# A nanobody against a pyridoxamine 5'-phosphate oxidase N-terminal domain-containing protein

A glutamate on a β-strand marks the site studied here, on a pyridoxamine 5'-phosphate oxidase N-terminal domain-containing protein. Arginines, a helix and several loop residues complete the surface offered to the binder, a nanobody. All structures and binding outcomes below were predicted computationally rather than measured.

Target sequence: MTHDIDTIEALEAIYGIPLATAVAKVADRLVPVYREWIAASRFCIFTTVGPEGTDASPRGEDGPVVIEIDERTLALPDWHGNNRVDSLRNIVRDGRVSLLFMVPGSDNVVRVNGTARLTVDPAVLGRFERGAKRPRSVIVVRIGEVYFQCARALLRSKLWSSGDQSAGLPTPGQILAALSDDRHGGEAYDAVWPERARETLW

Starting nanobody, numbered sequentially along the chain: QVQLQESGGGLVQPGGSLRLSCAASGDIDSVMTMGWYRQSPGKQRELVATITINGRTKHVYSVKGRFTISRENAKNAWYLQMNSLKPEDTGVYYCHAKRGVYIQSWGQGTQVTVSS

Here is the predicted structure of the unmutated complex.
Amino acid sequence: MTHDIDTIEALEAIYGIPLATAVAKVADRLVPVYREWIAASRFCIFTTVGPEGTDASPRGEDGPVVIEIDERTLALPDWHGNNRVDSLRNIVRDGRVSLLFMVPGSDNVVRVNGTARLTVDPAVLGRFERGAKRPRSVIVVRIGEVYFQCARALLRSKLWSSGDQSAGLPTPGQILAALSDDRHGGEAYDAVWPERARETLW
Amino acid sequence: QVQLQESGGGLVQPGGSLRLSCAASGDIDSVMTMGWYRQSPGKQRELVATITINGRTKHVYSVKGRFTISRENAKNAWYLQMNSLKPEDTGVYYCHAKRGVYIQSWGQGTQVTVSS
């Protein structure tokens, strides 16, 4: 006997079928209201899936985190330092992706489900150049659907109003030292990180 | 905005074969997952098989080894090859396209009848 929900029938018996208003918010392309929201977002969570598993990573820019190629297509760069090769392998092997856009100060998020490809086309890379720097590749996302969510999780957590909650947490150097029996990381790692981060932002 | 049209259904003897075809038009480049569902008399519509944009397939246990889903990108079509058909495979077969969690499209359905 189990308390686990391991059939779709059991799941639907508990949760029911989505309300009509829940589907009314969903668009099949970048309509103006969602375009506005996404253009204001400097940050998103980028999620991929593949035969080796799932991966989620933060993506961020000092302007919009994605650019609009057309009403059905978004693009975002893959820079040094944001590098999660597992996400890129998932794109190559599967292609299904999700993006979750946030704007600080709002408890609403905008979500995109779609399919992605990777390109090194110089014309596409050039859309993201910063001086002599360009991304190693660009992720091009074909939009399947776009919708907003009032994310009670953001409201419950007070994500935008709680201030700095990082005091006392292990630093990356402390984490590396703990995981490598002090062979890597430590205070030396932490001491150089601010300069190294600035030098490898792009 | 994806339109789906099934073909290939019909009457077949037990042990026989049929090939269902789904022709798709519209915004097909936005489709994540394609599939086939069926509805047997007196039952709810159930999943039969899926194929992703990169060709990864899944088949439900009751048809594994007998049915094969495939895709032909140049024709914007996917297929269900049904071999070793049994009377319990009788039902209306629906072509299905999914763009995400919410947006999906269905065909009109094609009747498959497996009878002596």

## CDR1 and the target's arginines

The first mutant combined D27E, S30Q, N54T and G100K. Binder D27 had formed salt bridges with target R72 and R142, S30 hydrogen-bonded to R142 and the I143 backbone, N54 bonded to the R93 and D94 backbone, and G100 grazed N113 and E145. This mutant was predicted to bind far less tightly than the starting design. No reliable pose emerged, although larger residues at 30 and 100 may have crowded the target's strands.

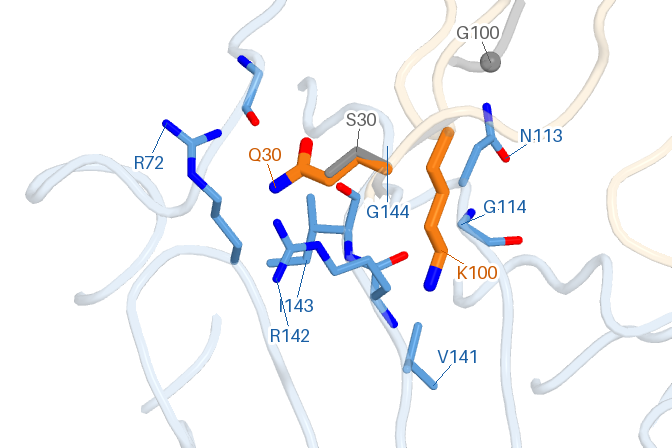
S30Q and G100K laid onto the earlier pose near target N113, R142 and I143, with old side chains gray, new ones orange and target residues blue. Here and below, any dashes link polar atoms that lie close in one sampled model; the text counts only contacts that most of the models share.

D27N, D29F, N54R and R99Q came next. Binder D29 had rested against target R142, while R99 paired with D28, bonded to the D28, I143 and G144 backbone, and lay near the like-charged R72. These substitutions rendered the binder more potent in the prediction, and all were carried forward.

The new R54 hydrogen-bonded to the backbone of target I91, V92 and A116 while packing against R93 and D94. Arginine's reach and multiple donors suit the free carbonyls at a helix end, which may explain the gain, though no substitution was isolated. N27 and F29 still met target R142, and Q99 held G144, so the lost salt bridges appeared dispensable. Binder R99 and R56 also no longer brought positive charge near target R72 and R96, respectively.

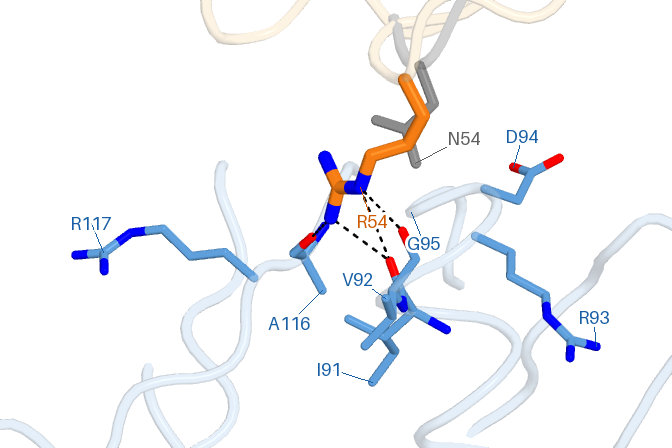
N54R beside target I91, V92, R93, D94 and A116.

## Along the target's strands

S30R and Q99N altered the binder's hydrogen-bond partners for the backbone of target I143 and G144. Predicted affinity was far lower than for the best design so far, and the complex could not be modelled with confidence. Arginine may have been too bulky, or asparagine too short to reach.

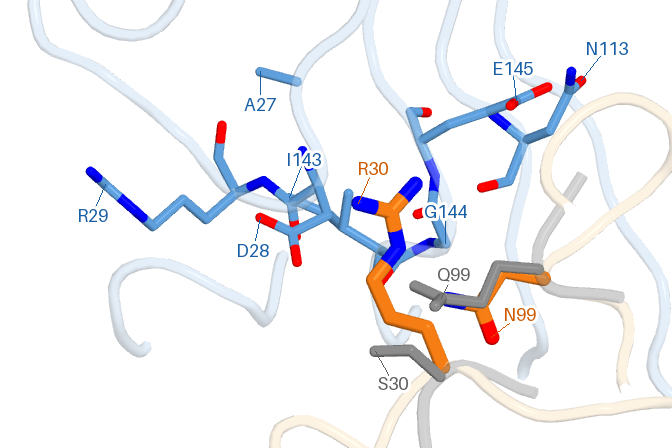
Q99N and S30R laid onto the earlier pose near target D28, I143 and G144.

The next mutant carried F29L, S30A, Y102R and I103Q. Besides the CDR1 contacts with target R142 and I143, these affected binder Y102, which packed against target V26, E145 and Y147, and I103, which lay against V26, D28 and E145. Engagement was expected to be severely impaired. With no dependable pose, the loss of serine's hydroxyl and of hydrophobic cover for V26 were both plausible causes.

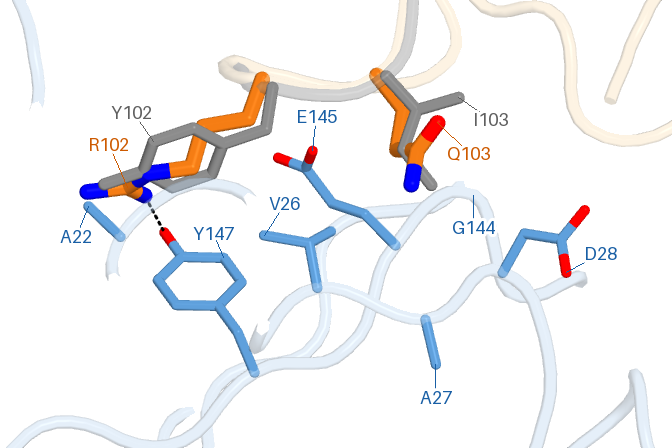
Y102R and I103Q near target V26, D28, E145 and Y147.

S30T and I103R revisited the binder residues facing target I143 and V26. The pair was predicted to bind much less tightly than the best design so far and gave no trustworthy pose. Despite the nearby target acids D28 and E145, arginine may have been a poor replacement for compact nonpolar packing, though threonine's extra methyl could also have interfered.

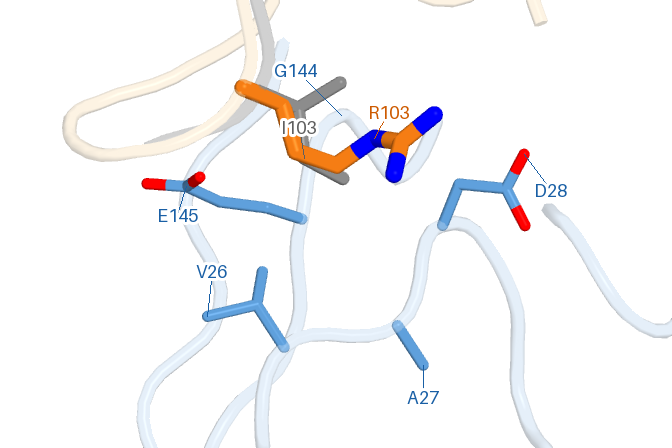
I103R near target V26, D28 and E145.

V101A and Y102K changed binder residues whose backbones hydrogen-bonded to target E145. They left the binder far less potent in the model, without a credible pose. Such bonds need no particular side chain, so the cost may have come from altered loop shape or from removing the ring against target V26 and Y147.

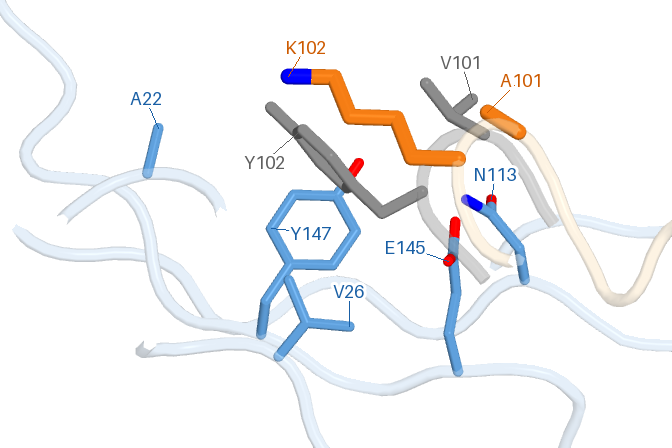
Y102K and V101A laid onto the earlier pose near target V26, E145 and Y147.

F29E, M32F, Q99R and I103R followed. Binder M32 had spread across target R96, N113, G114 and T115, while the other residues met R142, G144 and the V26 patch. Computed affinity fell far below that of the best design so far, and the pose was uncertain. Arginine at 99 had been accommodated at the start, making the rigid ring at 32 or the new charges at 29 and 103 likelier causes.

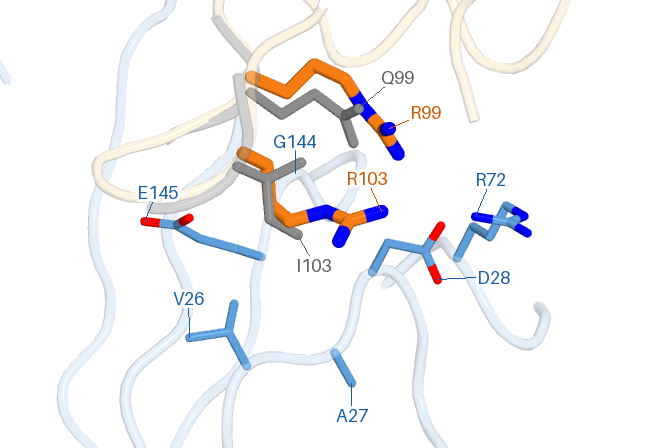
I103R and Q99R near target V26, D28, G144 and E145.

## The helix end and the flanking loops

R54Y and I103V replaced the binder arginine bonded to target I91, V92 and A116 and shortened the isoleucine against V26. Engagement was predicted to suffer greatly, with no convincing pose. Tyrosine cannot reproduce arginine's array of donors, and valine may have packed less fully.

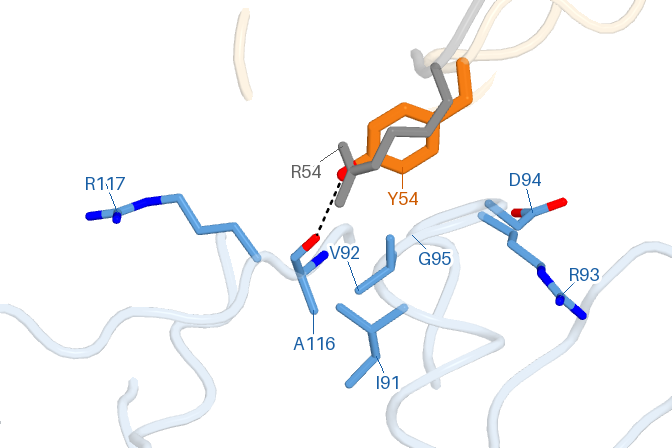
R54Y near target I91, V92 and A116.

N27G, F29Y, V31A and G100F were then combined. Binder N27 had touched target R72 and R142, and F29 lay on R142, whereas V31 only brushed T115, and G100 brushed N113 and E145. The mutant was expected to bind far more weakly than the best design so far. No firm pose was available to explain this, but glycine may have permitted a turn or close approach that phenylalanine could not.

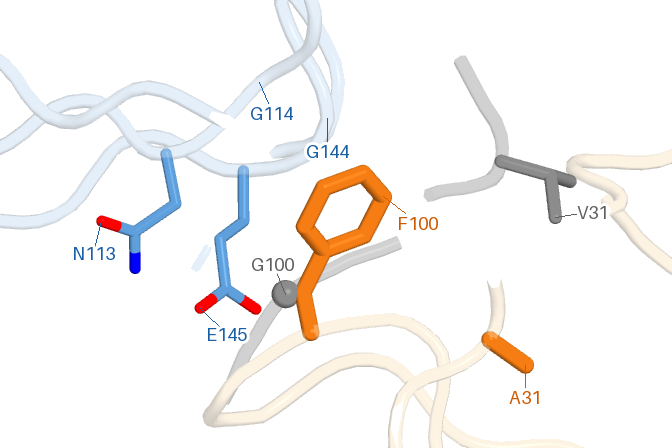
G100F and V31A near target N113, G114 and E145.

Another mutant joined F29W, I53N, R54K and Y102T. Binder I53 had packed against target G95 and T115, and the others against R142, the helix end and the V26 patch. These substitutions rendered the binder less potent in the prediction. W29 still lay on target R142, but N53 scarcely reached T115, and K54 bonded only to V92. T102 kept V26 and its backbone bond to E145 but lost its packing against E145 and Y147. This thinning of the interface probably accounted for the decline.

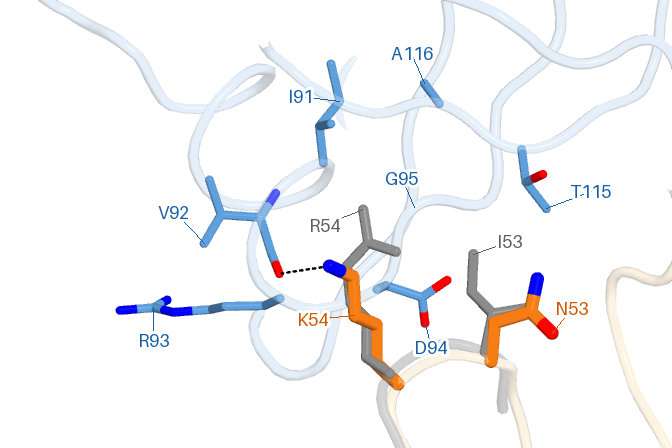
R54K and I53N beside target V92, G95 and T115.

F29V and R54Y altered the binder's contacts with target R142 and the helix end. Predicted affinity was much lower than for the best design so far, and no reliable pose was found. R54Y had now fared badly with different partners, suggesting that arginine's backbone bonds mattered, although valine may have contributed.

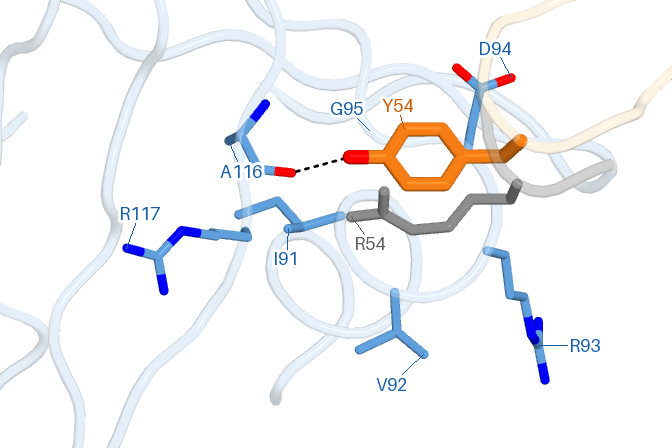
R54Y near target I91, V92, D94 and A116.

N27D, M32T, G100K and Y102I affected binder residues facing target R142, R96, N113 and Y147, respectively. Modelled engagement was sharply impaired and the pose remained unresolved. Aspartate merely restored the starting residue, so reduced packing at 32 and 102 or bulk at 100 seemed more likely responsible.

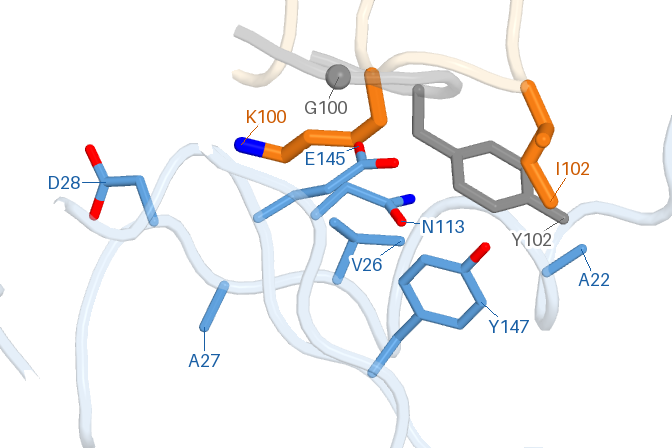
Y102I and G100K near target V26, N113, E145 and Y147.

N27L, S30A, R54F and R56F removed binder side chains that had hydrogen-bonded to target R142, I143, the helix end and R93, respectively; R56 had also touched target P51. The mutant was predicted to bind far less tightly than the best design so far, with no dependable pose. The nonpolar replacements presumably left the target's polar groups without partners.

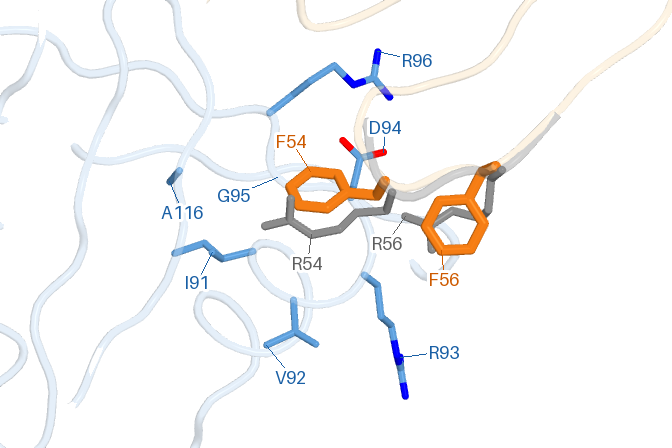
R54F and R56F laid onto the earlier pose near target V92, R93 and D94.

## The periphery and the CDR3 edge

K58D and K98A replaced binder lysines that had no persistent contact with the target. They made the binder more potent in the prediction, and both were carried forward. Neither new residue gained a steady contact, binder M32 lost target T115, and binder R56 again approached target R96. The contacts therefore did not explain the gain, which might reflect reduced positive charge or better loop conformations.

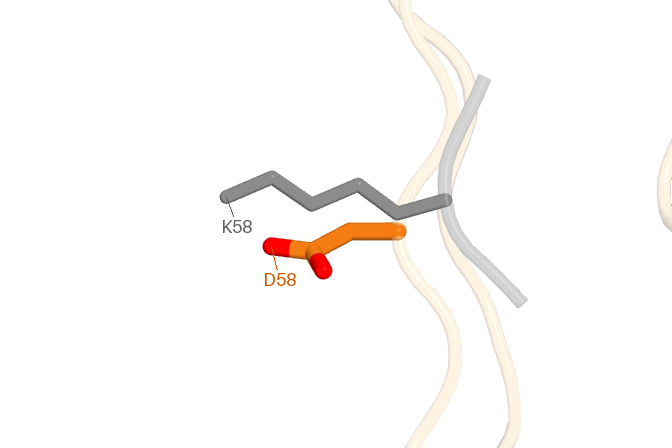
K58D, with no target residue close enough to be drawn.

M32E, V101Q, Y102M and I103R changed the binder methionine against target R96, N113 and G114, together with the CDR3 stretch along E145. Predicted affinity was far below that of the best design so far, and no credible pose emerged. Polar replacements may have undone the packing on both patches.

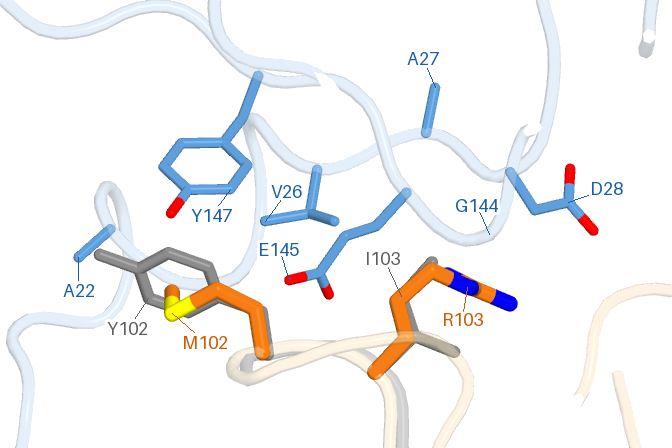
Y102M and I103R near target V26, D28, E145 and Y147.

## What the target wants from a binder

The best design overall carried D27N, D29F, N54R, K58D, K98A and R99Q. It was predicted to bind far better than the starting design, with moderate confidence in its interface.

Final sequence: QVQLQESGGGLVQPGGSLRLSCAASGNIFSVMTMGWYRQSPGKQRELVATITIRGRTDHVYSVKGRFTISRENAKNAWYLQMNSLKPEDTGVYYCHAAQGVYIQSWGQGTQVTVSS

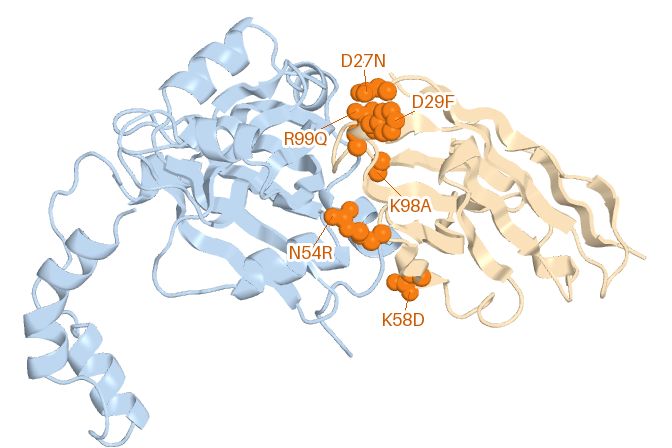
The final complex, with the target pale blue, the binder pale orange and side chains differing from the start as orange spheres.

The predictions favored arginine at binder position 54 to bond with the backbone of target I91, V92 and A116, supported by I53 against T115 and R56 paired with D94. They favored binder residues 101 to 103 running along target E145 through backbone hydrogen bonds, with an aromatic ring at 102 and isoleucine at 103 covering V26. A small serine at 30 suited target R142 and I143, and flexible methionine at 32 suited the surface around R96 and G114. Neutral amides sufficed at 27 and 99, and the binder scored on predicted binding without needing lysine at 58 or 98.

The predictions disfavored aromatics at binder position 54, positive charge at 102 or 103, bulk at 100 and any tested replacement of S30 or M32. Because every mutant combined substitutions, these preferences remain inferences about individual positions.